Engineer: The target is a winged helix-turn-helix transcriptional regulator from Bacillota, possibly just one domain: MKKKYTHETAIFKALSDENRLEIIELLSNGEKCGCVLLEKLDIKQPTLSHHMKILCETGLVNRHKAGKWIHYSLSENAAVTIKRLARLFDVAVEKNVHNNMCKECDTE

The starting design is a 69-residue minibinder: SAFAKIRTKMAAVFNKILAQSVKDRRELKRLATGITNGLTLMLRAQGSEKEAEAAKREIEALKEEALNQ

The two are predicted to dock like this:
């Protein structure tokens, strides 16, 4: 039996980290050099590399080399993915509420 | 708890990004409400009603801040 929303679950798990959420917020303001991210987060390079690998593997973050430095930006799919996650949350809540209403109204 | 803190920040960051990209005010409000309700439900499922209500209040305040940008 295939699990529904495997991709969305992976995205949710990748964003269930304080540093990765801060990275996403920083990148929402525009492309950033890795050096700026290190300073803002007060973390070391290996820790940043770990987080960026996870975020890039999800497709939420793009990277490119500009000179000798790596720059990061939100992908154009980040907002689409977050919008999809938001709709998924809304459907789950609505299903619980309407399920109770249907049982009261229609079941005898 | 650490789960409530992460969920609250997730909601704030999601709402900020949505406010930057979704221009239809009614759609934005629906999406932001969905995020708030869904994350609150997840915290309640973890058995912490008091933390869920506190997180909901904070998320709604941050949502209104993001919507007024």
């Amino acid at each position: 039996m295939k699990k529904k929303y495997t991709h969305e679950t992976a995205i949710f798990k990748a964003l269930s980290d304080e540093n990765r959420l801060e990275i996403i917020e920083l990148l929402s303001n525009g492309e950033k050099c890795g050096c700026v991210l290190l300073e803002k987060l007060d973390i070391k390079q290996p820790t940043l590399s770990h987080h960026m690998k996870i975020l890039c593997e999800t497709g939420l973050v793009n990277r490119h080399k500009a000179g000798k430095w790596i720059h990061y930006s939100l992908s154009e799919n980040a907002a689409v993915t977050i919008k999809r996650l938001a709709r998924l949350f809304d459907v789950a809540v609505e299903k619980n509420v309407h399920n109770n209403m249907c049982k009261e109204c229609d079941t005898e | 708890s650490a789960f409530a803190k992460i969920r609250t920040k997730m909601a704030a960051v999601f709402n900020k990004i949505l406010a930057q990209s979704v221009k239809d005010r009614r759609e934005l409000k629906r999406l932001a409400t969905g995020i708030t309700n869904g994350l609150t439900l997840m915290l309640r499922a973890q058995g912490s009603e008091k933390e869920a209500e506190a997180a909901k209040r904070e998320i709604e305040a941050l949502k209104e801040e993001a919507l007024n940008q």

How does it sit?

Analyst: Its first helix lays M10, V13, F14 and I17 against a hydrophobic surface that includes target F12, L15, L21, I24 and I82, while binder K9 and K16 form salt bridges with target E25. Its second helix covers target A86, F89 and V93. Every structure and binding effect here is a computed prediction, not a measurement.

Engineer: Is replacing binder residues with G34S and A54E enhancing, neutral or detrimental?

Analyst: Enhancing, by prediction, so this variant becomes the current lead. In the second helix, G34 only grazes the target, whereas serine rests on target A86 and hydrogen-bonds to target D90. Position 54, in the third helix, makes no lasting contact either way. The serine is the likelier cause, though the replacements come together.

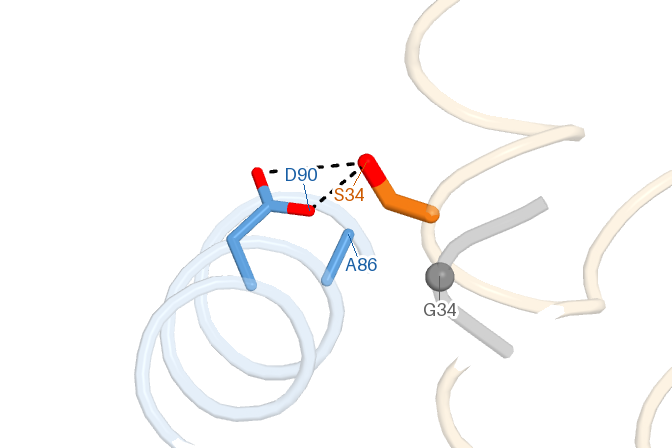
G34S beside target A86 and D90, with the old side chain gray, the new one orange and target residues blue. Each close-up shows one of several predicted models, with close polar atoms joined by dashes; the discussion ignores those that don't recur across predictions.

Engineer: Do M10E and L18Y weaken or strengthen the grip?

Analyst: They weaken the predicted grip sharply, leaving no reliable pose. Binder M10 normally nestles among target F12, L15, S16 and L21, and binder L18 meets target I82. Burying a charge and enlarging the leucine could each be costly.

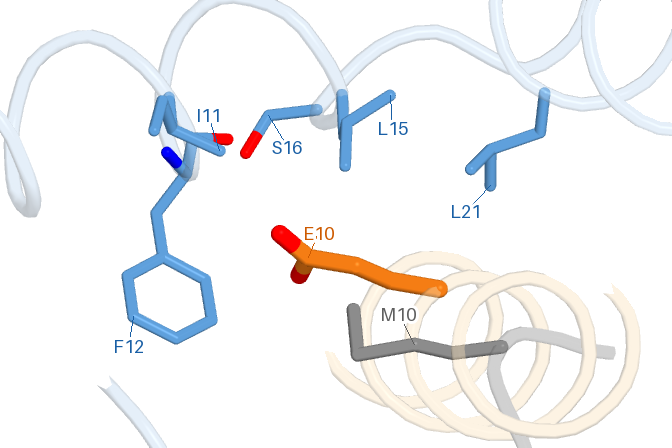
M10E with target I11, F12, L15, S16 and L21.

Engineer: What happens with M10V and L41W?

Analyst: Predicted binding deteriorates greatly. Of the methionine's partners, valine keeps only target L21. In the second helix, tryptophan meets target A92, V93 and N96 just as leucine does, so the shortened side chain at 10 is the stronger suspect.

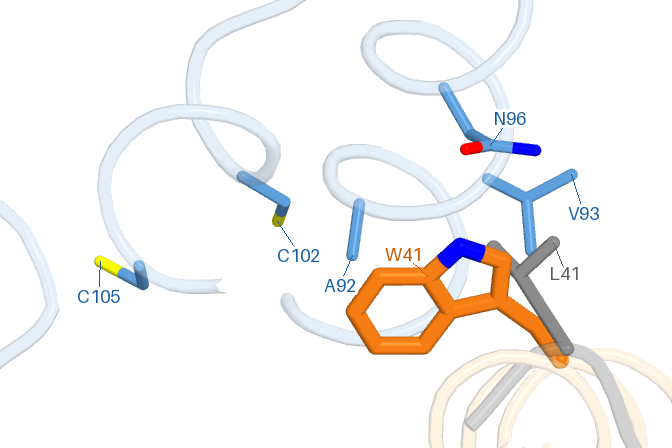
L41W with target A92, V93, N96, C102 and C105.

Engineer: If we swap in I17H, does the binder hold on differently?

Analyst: Yes, it is predicted to lose hold badly, with no dependable placement. Binder I17 fits against target L74, A79 and I82, a nonpolar site that probably suits a polar ring poorly.

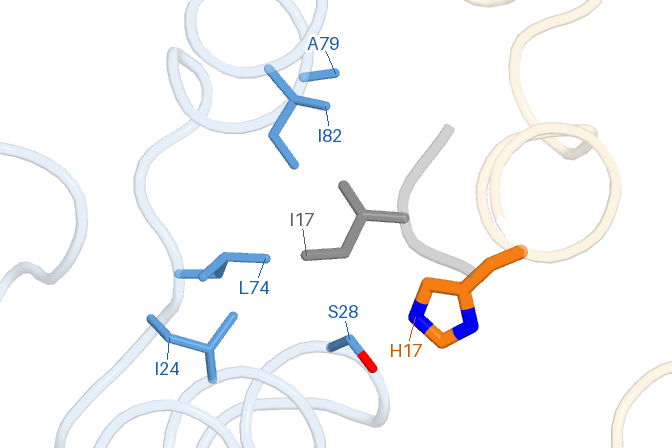
I17H, laid onto the earlier design's pose, with target I24, S28, L74, A79 and I82.

Engineer: How would you classify M10A?

Analyst: Strongly detrimental in the model. Alanine retains target L21 but loses F12, L15 and S16, and the binder shifts. This lone replacement suggests that methionine's reach helps seat the first helix.

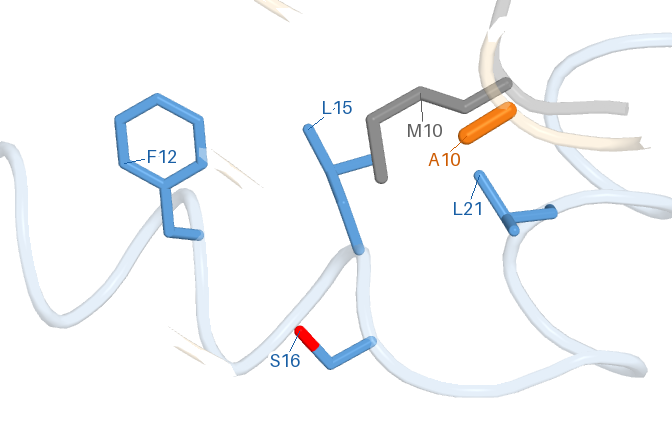
M10A with target F12, L15, S16 and L21.

Engineer: Do Q20S and N37D loosen or tighten the grip?

Analyst: They are expected to loosen it considerably. Binder Q20 hydrogen-bonds to the backbone of target S28, while the shorter serine only brushes target A79. Binder N37 skims target V93, and aspartate makes no stable contact. The pose moves, pulling binder M10 off target F12 and L15. The lost hydrogen bond may matter, but neither replacement is isolated.

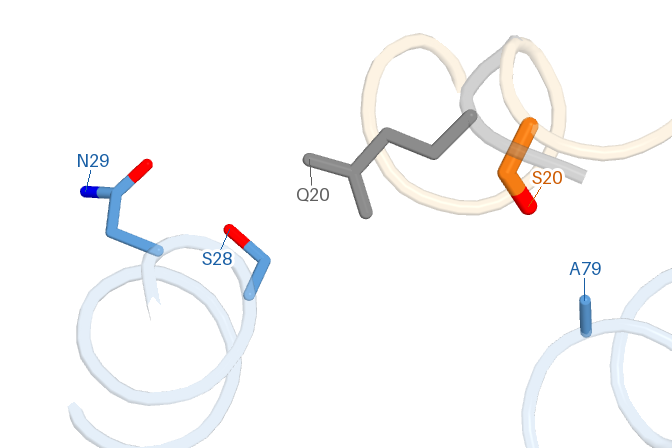
Q20S with target S28, N29 and A79.

Engineer: What becomes of binding with K16M and L39N?

Analyst: Predicted binding falls steeply. Methionine lies against target E25 and S28 but gives up the lysine's salt bridge to E25 and hydrogen bond to N29. In the second helix, polar asparagine hardly reaches target F12 and F89, both of which leucine contacts. Either loss could be responsible.

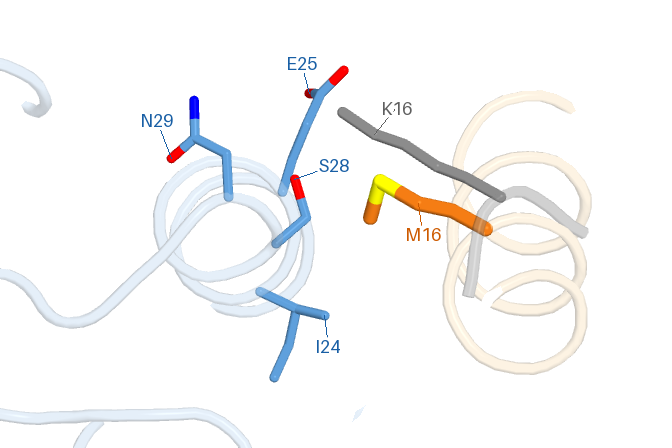
K16M with target I24, E25, S28 and N29.

Engineer: Does swapping in M10F and F14E change the hold?

Analyst: Yes, the modelled hold is far poorer, and no trustworthy pose emerges. Binder F14 sits against target L15, I82 and L85, where a carboxylate would probably be buried without a partner. A rigid ring at 10 may also fit worse than flexible methionine.

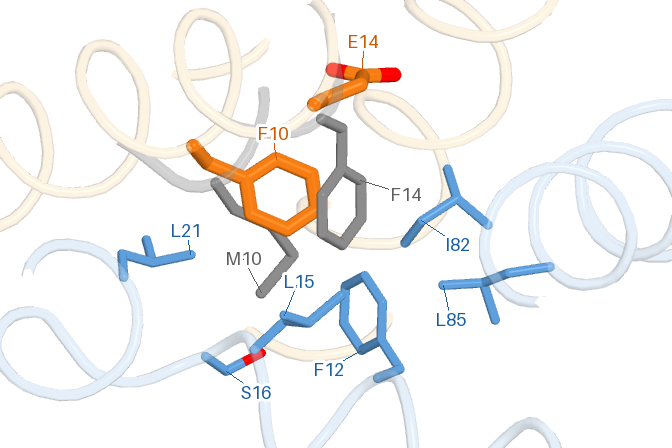
M10F and F14E with target F12, L15, S16, L21, I82 and L85.

Engineer: Is L18F enhancing, neutral or detrimental?

Analyst: Severely detrimental, by prediction. Leucine rests on target I82, but with phenylalanine the binder finds no convincing position. Together with the tyrosine variant, this suggests too little room for an aromatic ring.

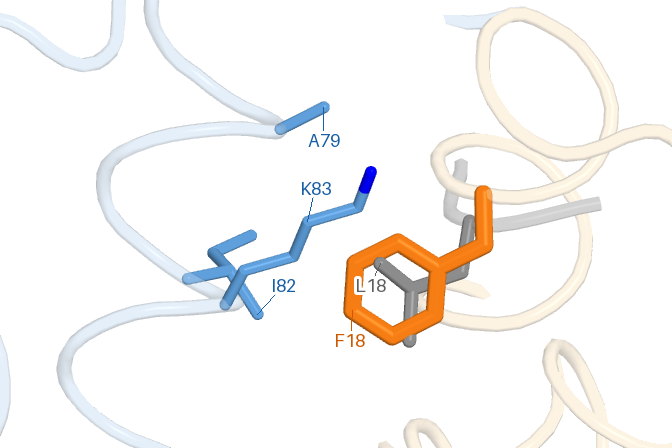
L18F with target A79, I82 and K83.

Engineer: Do V22T and S34G weaken or strengthen the grip?

Analyst: They weaken the computed grip greatly. Binder loop position 22 grazes target K83 with either side chain. Glycine at 34 forfeits the hydrogen bond to target D90, although neighbors in the second helix gain contact with target A86. That supports a role for serine, without clearing the threonine.

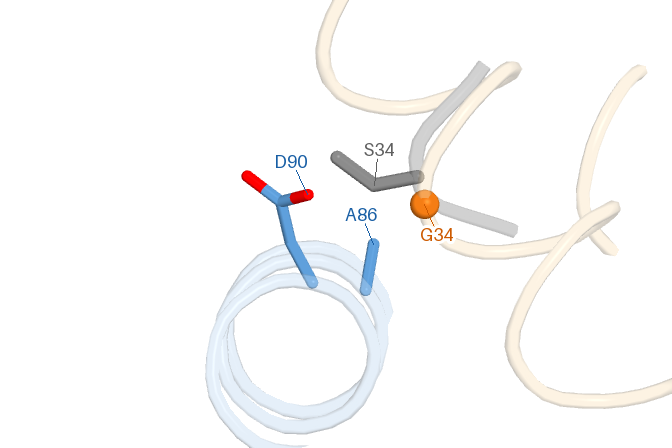
S34G with target A86 and D90.

Engineer: What happens when the binder carries G47L and E49P?

Analyst: Predicted binding improves, and this variant becomes the current lead. Neither loop position 47 nor position 49 in the third helix has a lasting target contact, before or after. Proline might stiffen the start of that helix, but the contacts don't explain the gain.

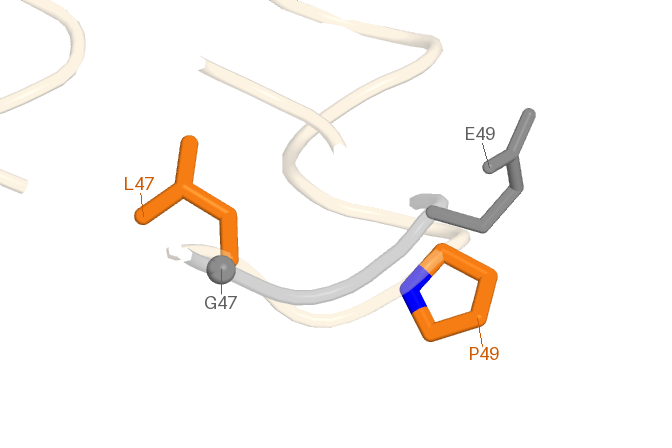
G47L and E49P, with no target residue near enough to draw.

Engineer: With L31F and L39P swapped in, does it hold differently?

Analyst: Yes, it is expected to hold far worse, and its placement becomes uncertain. In the current lead, L31 touches target K83 and L39 touches target F89. Proline probably disrupts the second helix, though the added bulk at 31 may contribute.

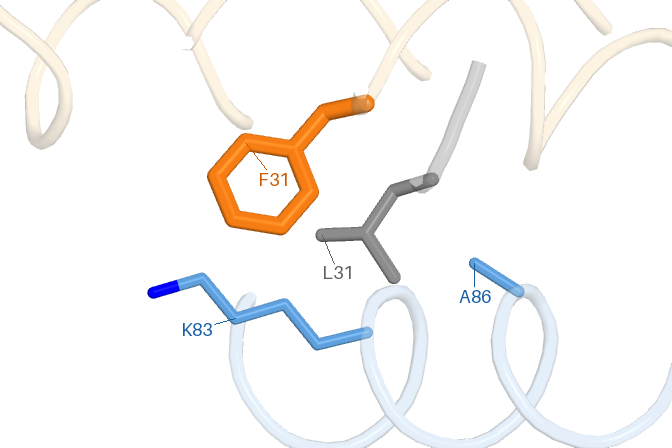
L31F with target K83 and A86.

Engineer: How do you classify L39V?

Analyst: Heavily detrimental in the prediction. Valine still meets target F89 and adds F12, so local contacts don't account for it. Elsewhere, binder E27 and L31 lose target K83, and binder S34 loses target A86. Valine branches near the backbone and favors helices less than leucine, which may unsettle the second helix.

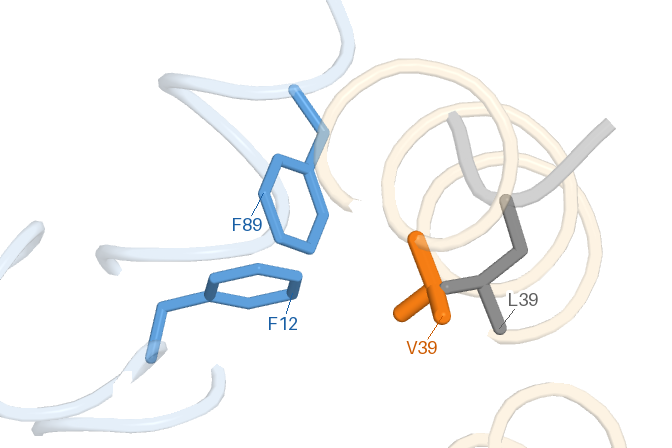
L39V with target F12 and F89.

Engineer: Do L31A and L41A loosen or tighten the grip?

Analyst: Neither; the predicted grip is essentially unchanged, and the current lead stays. Binder L31 leans on target K83, and binder L41 on target A92, V93 and N96, while the alanines make only glancing contact. These leucine contacts appear dispensable.

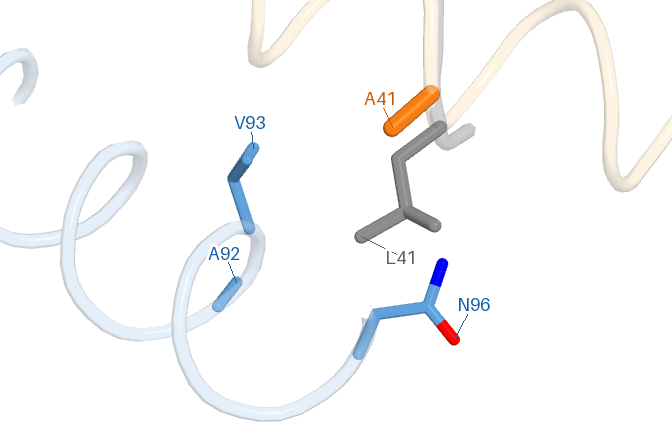
L41A with target A92, V93 and N96.

Engineer: What does N15F do to binding?

Analyst: Predicted binding improves, making this the current lead. Neither side chain at this first-helix position holds a target contact, but neighboring binder K16 gains a hydrogen bond to target S28. The effect is presumably indirect, perhaps through a steadier helix.

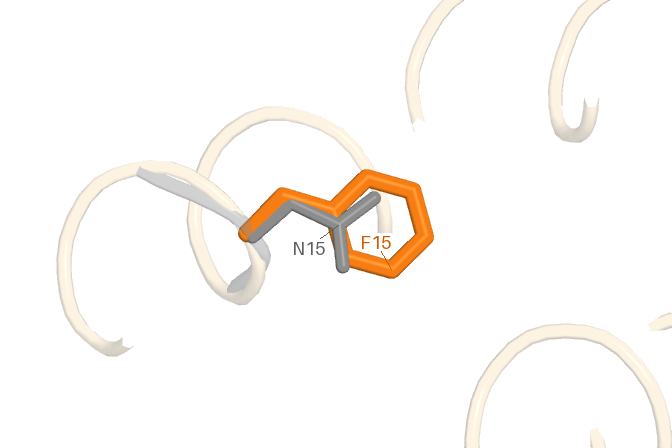
N15F, with no target residue near enough to draw.

Engineer: If we swap in F14W and M42W, does the hold change?

Analyst: Yes, the modelled hold is much weaker. Tryptophan at 14 keeps target L15, I82 and L85 and adds F12 and F89. At 42, in the second helix, tryptophan keeps target F12 but loses methionine's contact with F89. Binder K9 also loses its salt bridge to target E25. The two large rings may crowd the interface, though neither can be blamed individually.

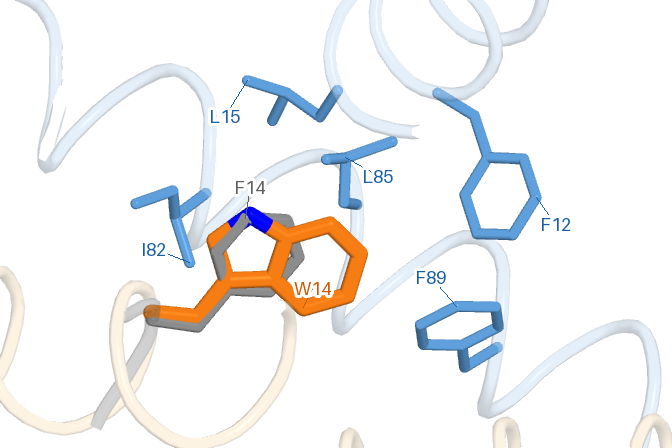
F14W with target F12, L15, I82, L85 and F89.

Engineer: Which design is best overall?

Analyst: The one carrying N15F, G34S, G47L, E49P and A54E, predicted to bind far better than the start, with a confidently modelled interface. Its sequence is: SAFAKIRTKMAAVFFKILAQSVKDRRELKRLATSITNGLTLMLRAQLSPKEAEEAKREIEALKEEALNQ

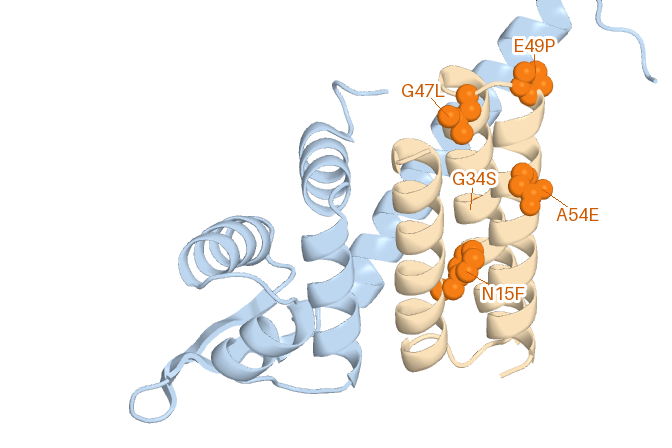
The final complex, with the target pale blue, the binder pale orange and side chains that differ from the start as orange spheres.

Engineer: What does this target want from a binder?

Analyst: The predictions favor closely fitted hydrophobic side chains: a long, flexible methionine at binder position 10, aliphatic I17 and L18, and leucine at 39. They also favor keeping binder F14 and M42, although the evidence there comes from paired replacements.

Around that core, the favored design has lysines at 5 and 9 facing target E18, E22 and E25, a lysine at 16 bonding to target S28 and N29, and serine at 34 reaching target D90. Binder Q20 seems worth retaining. Positions 31 and 41 tolerate alanine, and replacements outside the interface can help.

The predictions argue against charged or polar groups in the hydrophobic core, shorter side chains at 10 or 39, aromatic rings at 18, and proline inside the second helix.